# Designing a minibinder against a bacterial ABC transporter ATP-binding protein

Target sequence: MVEVRDVRYRYPGGDGFELHVPSLTIEAGRRVACVGASGCGKTTLVNVISGVLVPERGQVKLCGLNLGSMSDAERRSLRLRSVGMVFQEFELLDYLSAMENILLPFHIGSQRAGSAQRARARELAGTLGVAGLLARRPRKLSQGERQRVSVCRALVTGPSIVIADEPTGSLDPQNAAGVIDLLIEATSRAGAALFVVTHDHAMLDRFEQVVRMDAGRRTET

Starting binder: MEELFEKFIDIIRNYDKISDEEYEEKLKKIFKKLKKYRKKNKDSSDDKDKKYLKIIEWYYDIR

Predicted complex (target, then binder):
Amino acid sequence: MVEVRDVRYRYPGGDGFELHVPSLTIEAGRRVACVGASGCGKTTLVNVISGVLVPERGQVKLCGLNLGSMSDAERRSLRLRSVGMVFQEFELLDYLSAMENILLPFHIGSQRAGSAQRARARELAGTLGVAGLLARRPRKLSQGERQRVSVCRALVTGPSIVIADEPTGSLDPQNAAGVIDLLIEATSRAGAALFVVTHDHAMLDRFEQVVRMDAGRRTET
Amino acid sequence: MEELFEKFIDIIRNYDKISDEEYEEKLKKIFKKLKKYRKKNKDSSDDKDKKYLKIIEWYYDIR
């Protein structure tokens, strides 16, 4: 599903930080956690494996396709259809209804959200317990309801992998466990792999694979 | 920035009233303006703007 070999990435004009990933494999359907301290490059890794950033060295394959040989438009197209994203704090656009938020990946991808896409969104919302809330704006949703709408958005395109960037970073332990369970249940039901990026070590036993970012990391100047 | 987001919202709510080509062209124009806004305001303290741009940037690379 995701294959990384000897990737090195440095931000243009940066002050010495370099991401170095000797090897990472995320197999189809697997639940994988990536742990590391703040500033160790977890978000940079997310952007590299999804094709938002192109590494200076090494190879990244996403769904069997080499990202380094693709144009920006090709990487964007692959990302939109193959990768679902859950942002930290489950961010939704406040001006859009829950349904509009769920359909956002289609709209940004210049694809019309026709009857088939709306039906898919309603099915996901039903599975995740938010079918009655689709007309509401995010500020009218509870935290748990926003979480579920964000997961619906991540799954609406039928992705092969869902990436969650610090999904528990602002939550107490009880709510954090609920979020991890939600992600695992929803992605397992959808047949998608799950890649959770976190600095929190508390729930690593729920993942089939744990990747630690402190190995091979270079110190920033 | 609020004006740019309002235009973006209007486009996505009215996509069925215009051609696919016109829809894509309007989105490109909005994303180009968002890219300029981000460059001019990368030190902005408005967390809401930063969060919304982060979401759009993920899908449509406006860096």

Nothing here comes from an experiment: the structures and all effects on binding are computed predictions.

## Contacts around target Arg112 and Glu91

Step 1 is p.Tyr15Ala + p.Asp20Pro. Binder Tyr15 rests on target His107, Arg112 and Ala113 and hydrogen-bonds to Arg118, while binder Asp20 forms a salt bridge with Arg112. Predicted binding stays about level, so the starting design remains the running best. Both new residues touch only Arg112, with Ala15 retaining a backbone hydrogen bond. The lost side-chain contacts appear dispensable.

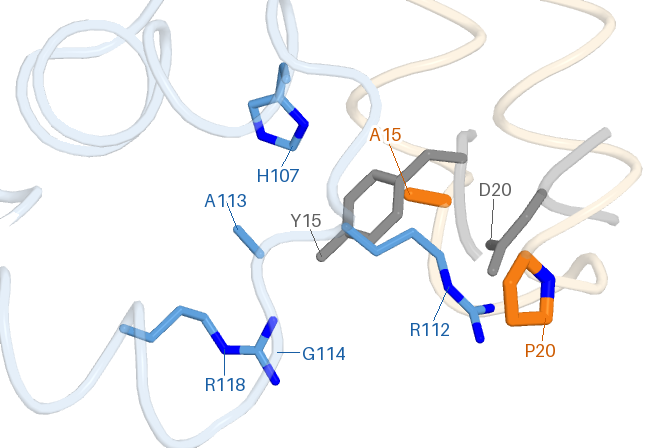
p.Tyr15Ala + p.Asp20Pro near target His107, Arg112 and Arg118, with old side chains gray, new ones orange and target residues blue. Only one of the repeated predictions is pictured each time, with dashes for its possible hydrogen bonds; the text follows the consensus of the predictions, so the two can differ.

Step 2 combines p.Asp20Ile + p.Glu24Pro + p.Tyr52Phe + p.Arg63Asp. In order, the old residues contact target Arg112, Ser110, the Leu93–Tyr95 stretch and the Val52 backbone. The predicted effect is neutral, and nothing is kept. Ile20 and Pro24 retain their partners, Asp63 has none, and Phe52 holds only target Leu93, suggesting that the tyrosine's hydrogen bonds to Asp94 are not essential.

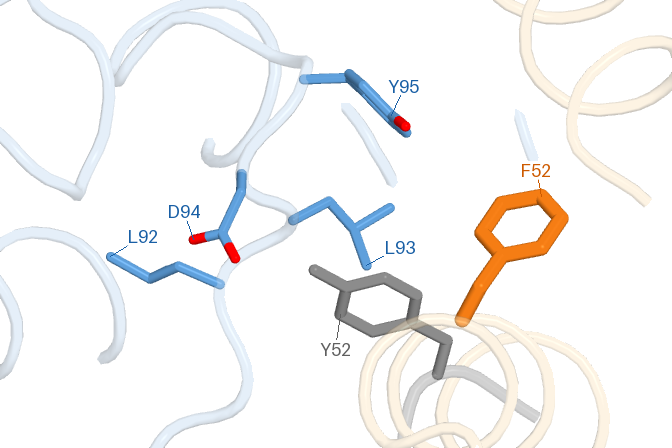
p.Tyr52Phe beside target Leu93, Asp94 and Tyr95.

Step 3 tries p.Lys51Arg + p.Tyr59Leu. Binder Lys51 pairs with target Glu89 and touches Glu91; binder Tyr59 sits among target Leu80, Phe87, Pro105 and Ile108. Little change is predicted, and the running best stands. Arg51 moves the salt bridge to Glu91, while Leu59 exchanges Phe87 for Leu104. A gain from one could be masking a loss from the other.

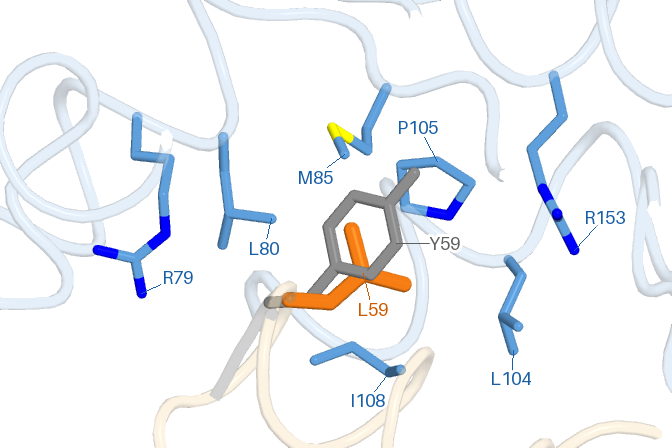
p.Tyr59Leu among target Leu80, Leu104, Pro105 and Ile108.

Step 4 pairs p.Tyr15Ala + p.Lys51Arg, replacing the tyrosine on target His107 and Arg112 and the lysine near target Glu89. The result is a predicted gain and a new running best. Ala15 keeps the backbone bond to Arg112, and Arg51 again pairs with Glu91. Each was previously part of a neutral pair, so either their earlier partners offset a benefit or these two work best together.

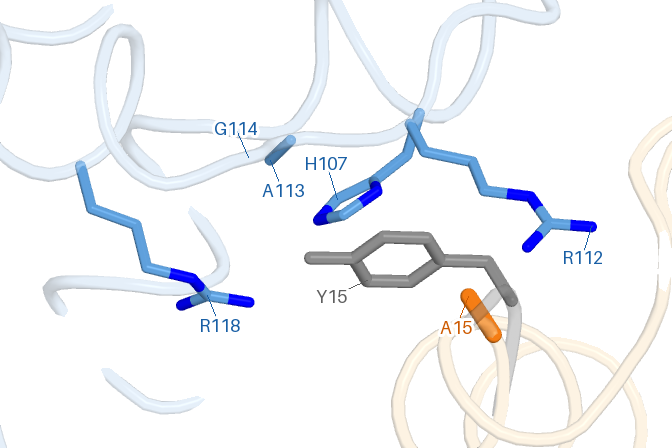
p.Tyr15Ala near target His107, Arg112 and Ala113.

## Target Tyr95 and the hydrophobic surface around Phe87

Step 5 brings p.Asp20Lys + p.Ser45Thr + p.Lys48Arg + p.Asp49His. Binder Asp20 pairs with target Arg112, Lys48 grazes target Asp94 and Tyr95, and Ser45 and Asp49 have no stable partner. The set is predicted to strengthen binding and is carried forward. Arg48 and His49 both hydrogen-bond to target Tyr95, Lys20 makes only glancing contact, and Thr45 makes none that lasts. The new bonds, plus removing an acid from the side facing Asp94, may explain it.

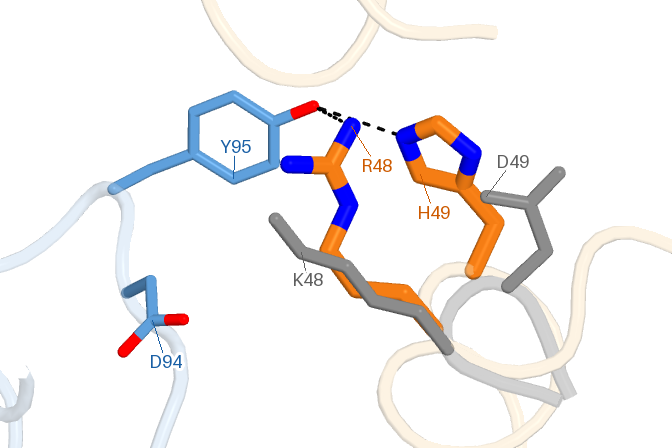
p.Lys48Arg + p.Asp49His beside target Asp94 and Tyr95.

Step 6 is p.Tyr52Asn + p.Trp58Thr. Binder Tyr52 lies along target Leu93–Tyr95, and binder Trp58 spans target Ser50, Val52, Arg79, Val83, Met85 and Phe87. A large predicted loss rules the pair out. Asn52 touches only Leu93; Thr58 keeps Met85, Phe87 and a backbone bond to Arg79. Small polar residues probably cannot cover the surface these rings bury, though the cost cannot be divided between them.

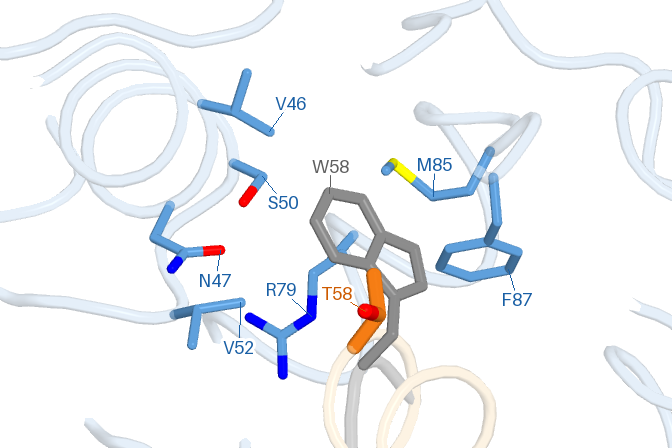
p.Trp58Thr among target Val52, Arg79, Met85 and Phe87.

Step 7 tests p.Lys20Pro + p.Tyr59Leu. Binder Lys20 skims target Ser110 and Arg112, while Tyr59 contacts target Phe87, Pro105 and Ile108. The predicted effect is negative, so both are dropped. Pro20 touches Arg112, Leu59 holds only Leu104 and Ile108, and the binder shifts on the target. Leucine may fill this site less well than tyrosine, although each substitution appeared earlier without a net loss.

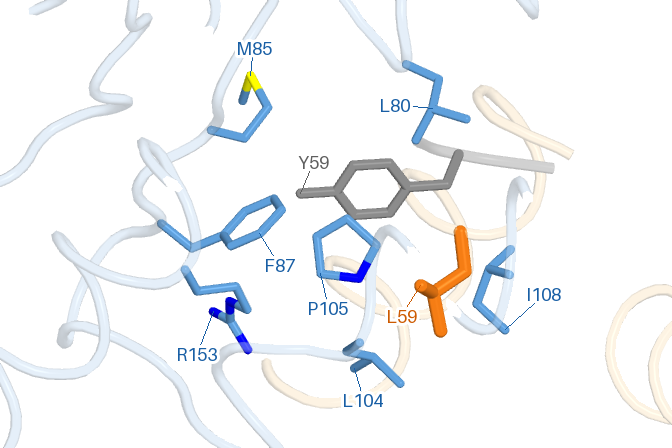
p.Tyr59Leu near target Phe87, Leu104, Pro105 and Ile108.

Step 8 makes p.Ile9Val + p.Ile56Leu, where the isoleucines touch target Tyr95 and Leu96, and target Ile108, respectively. This is expected to help and becomes the running best. Val9 keeps both partners, Leu56 makes only faint contacts, and the backbone of binder Tyr59 gains a hydrogen bond to target Arg79. The contacts offer no clear explanation, though leucine's greater helix preference could contribute.

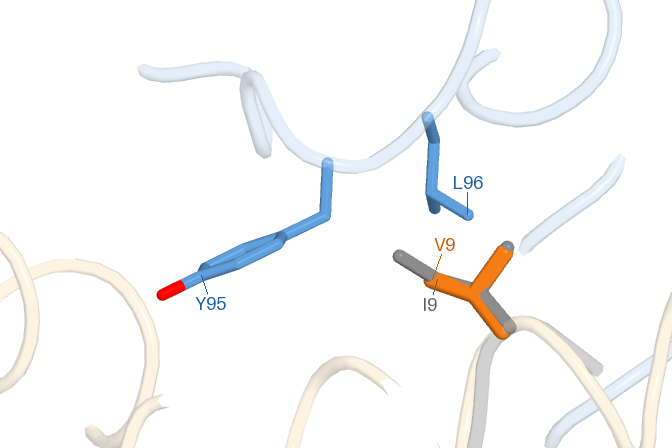
p.Ile9Val against target Tyr95 and Leu96.

Step 9 is p.Glu2Gln + p.Leu56Thr. Binder Glu2 leans on target Tyr95, and Leu56 brushes target Leu93, Leu104 and Ile108. Binding is predicted to weaken sharply, and the pair is discarded. Gln2 adds a hydrogen bond to Tyr95, but binder His49 loses that residue and Thr56 has no steady partner. Threonine, polar and less suited to helices, may unsettle helix 3 beside this hydrophobic surface.

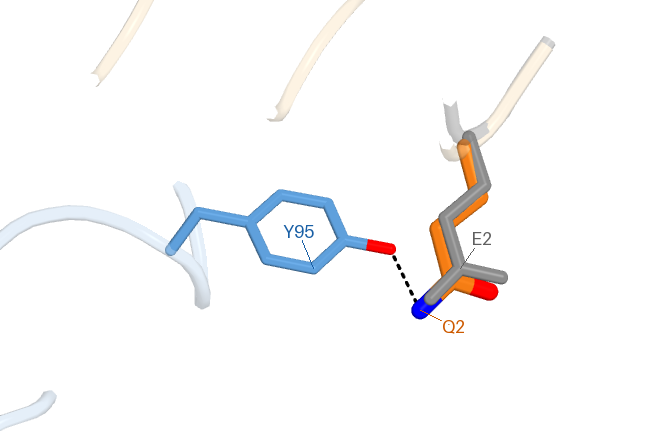
p.Glu2Gln beside target Tyr95.

Step 10 introduces p.Phe5Lys + p.Glu6Lys + p.Tyr52Lys. All three old residues touch target Tyr95, and Tyr52 also contacts target Leu93 and the Asp94 backbone. The predicted loss is large, leaving the running best unchanged. Lys5 still reaches Tyr95, Lys6 disengages, and Lys52 bonds to the Leu92 backbone and pairs with Asp94. That salt bridge seems a poor exchange for aromatic packing.

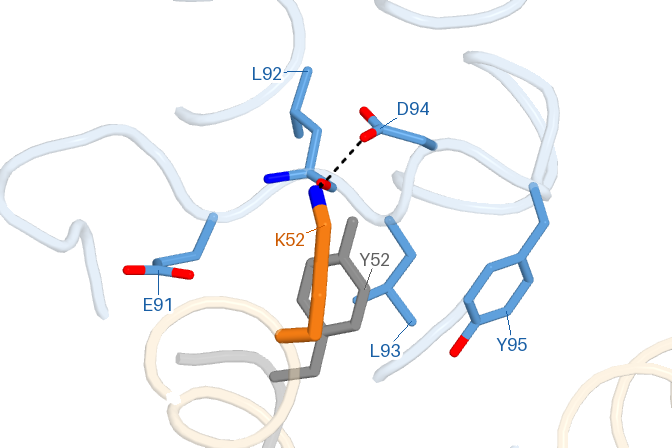
p.Tyr52Lys beside target Leu92, Leu93, Asp94 and Tyr95.

## Helices 1 and 2 and the surface around target Leu104

Step 11 combines p.Glu2Ile + p.Phe5Gln + p.Phe8Tyr + p.Arg63Leu. Binder Glu2 and Phe5 touch target Tyr95, Phe8 touches target Leu104, and Arg63 bonds to the target Val52 backbone. The predicted effect is strongly negative, and the set is rejected. No reliable bound arrangement emerges, so there are no contacts to interpret. Making both phenylalanines more polar is one possible cause.

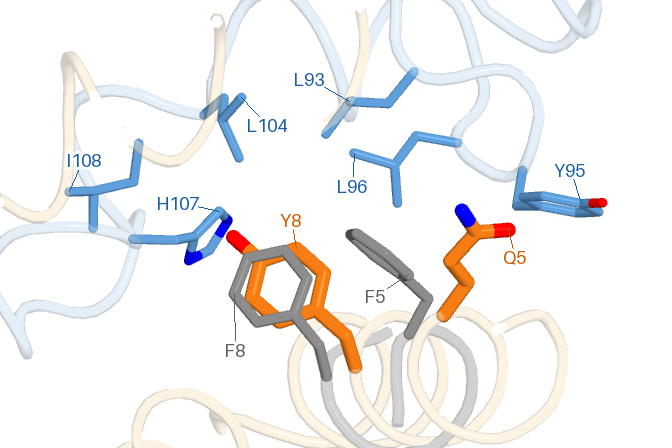
p.Phe8Tyr and p.Phe5Gln with target Leu93, Tyr95, Leu96 and Leu104.

Step 12 tries p.Arg13Pro + p.Lys20Arg. Binder Arg13 forms a salt bridge with target Glu100, while Lys20 lightly touches target Ser110 and Arg112. This is expected to hurt badly and is not kept. Arg20 bonds to the Ser110 backbone, but Pro13 hardly reaches Glu100. Proline is the likelier cause, since it removes the charge pair and can disrupt helix 1.

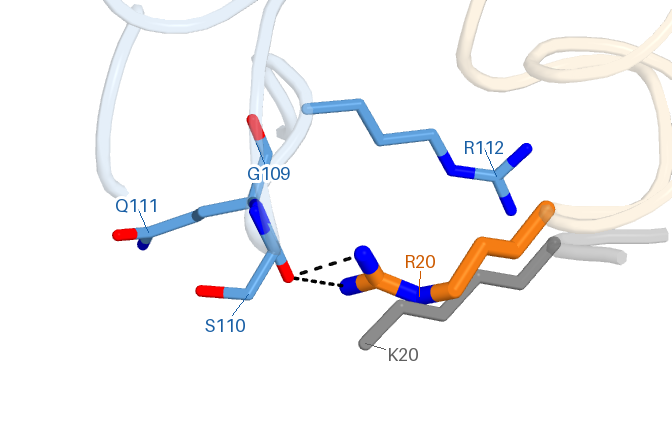
p.Lys20Arg near target Ser110, Gln111 and Arg112.

Step 13 is p.Tyr23Trp + p.Glu24Arg + p.Tyr59Arg. Binder Tyr23 hydrogen-bonds to target His107, Glu24 touches target Ser110, and Tyr59 contacts target Leu80, Phe87, Pro105 and Ile108. A steep predicted loss follows, so the running best stays. Trp23 lies on His107 and Ile108, Arg24 has no stable contact, and Arg59 loses Phe87 and the backbone bond to Arg79. Placing a charge among hydrophobic residues is plausibly costly.

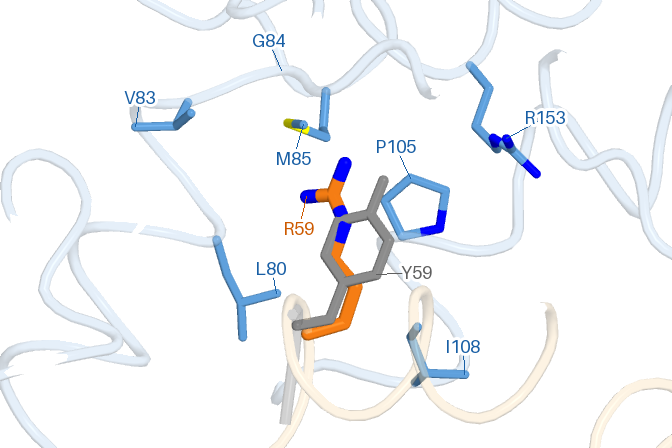
p.Tyr59Arg among target Leu80, Pro105, Ile108 and Arg153.

## The edges of the interface

Step 14 pairs p.Tyr23Leu + p.Tyr52His. Binder Tyr23 bonds to target His107 and touches Arg112; binder Tyr52 lies along target Leu93–Tyr95. The pair is predicted to strengthen binding and joins the running best. Leu23 touches Ser110 instead, while His52 covers Leu93, Asp94 and Tyr95 and retains the bond to the Asp94 backbone. Phe, Tyr and His all appear workable at 52, whereas Asn and Lys accompanied large predicted losses, suggesting that a ring matters.

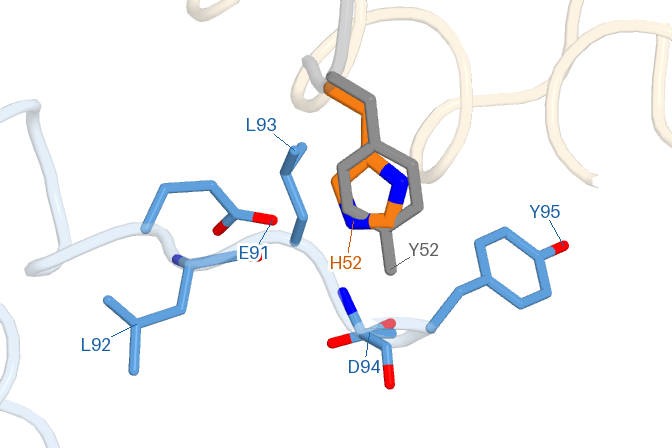
p.Tyr52His along target Leu93, Asp94 and Tyr95.

Step 15 brings p.Glu2Lys + p.Leu34Met + p.Asp61Pro. Binder Glu2 bonds to target Tyr95, Leu34 has no steady target contact, and Asp61 sits near the similarly charged target Asp72. The predicted effect is positive, and all three are kept. Lys2 still touches Tyr95, Met34 stays off the interface, and Pro61 rests on target Val52. Binder Glu24 also gains a salt bridge to target Arg76. Relieving the repulsion with Asp72 is a plausible contributor.

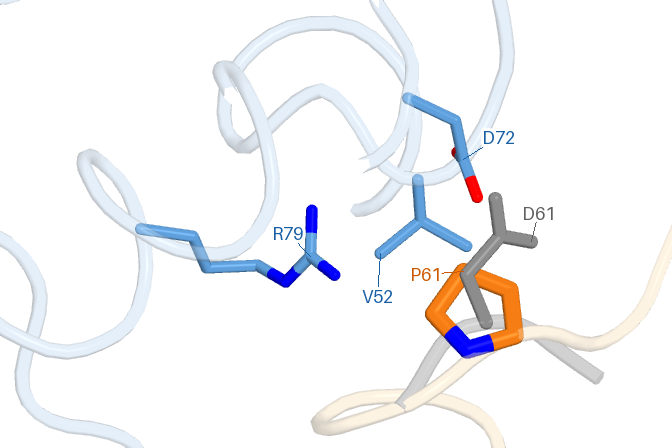
p.Asp61Pro near target Val52, Asp72 and Arg79.

Step 16 tests p.Glu6Leu + p.Ile18Tyr + p.Leu23Tyr. Binder Glu6 now has no stable partner, Ile18 bonds through its backbone to target Arg112, and Leu23 touches target Ser110. With no appreciable predicted change, the set is left out. Leu6 reaches target Tyr95, Tyr18 keeps the backbone bond, and Tyr23 regains target His107. These contacts may add little, or be offset by small losses along helix 1.

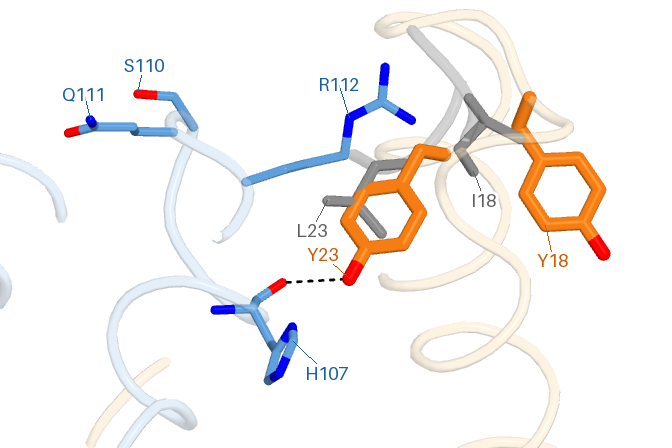
p.Leu23Tyr and p.Ile18Tyr near target His107, Ser110 and Arg112.

## What the target wants

The best design comes from step 15. It is predicted to bind far more strongly than the start, with a confidently modelled interface.

Final binder: MKELFEKFVDIIRNADKISKEELEEKLKKIFKKMKKYRKKNKDSTDDRHKRHLKILEWYYPIR

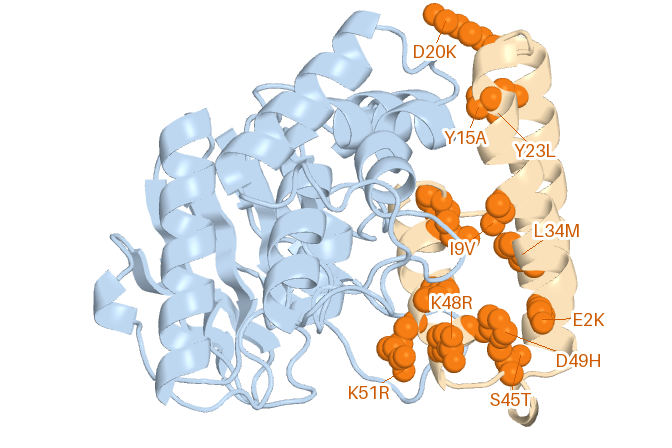
The whole final complex, with the target pale blue, the binder pale orange and side chains that differ from the start as orange spheres.

Substitutions always came in groups, so individual preferences are inferences. The predictions favor large aromatics at binder 58 and 59: tryptophan over target Val52, Val83, Met85 and Phe87, and tyrosine against target Leu80, Phe87, Pro105 and Ile108. They also favor hydrophobic residues at binder 5, 8, 9 and 56, and a ring at 52 along target Leu93–Tyr95.

Around this core, the favored design pairs binder Arg13 with target Glu100, Arg48 with target Asp94 and Arg51 with target Glu91. Binder His49 bonds to target Tyr95, and an uncharged residue at 61 avoids repelling target Asp72. Binder positions 15, 20 and 23 seem more forgiving.

The predictions argue against proline at binder 13, threonine at 56 or 58, and trading the rings at 5, 52 or 59 for polar or charged chains, even when a new salt bridge forms.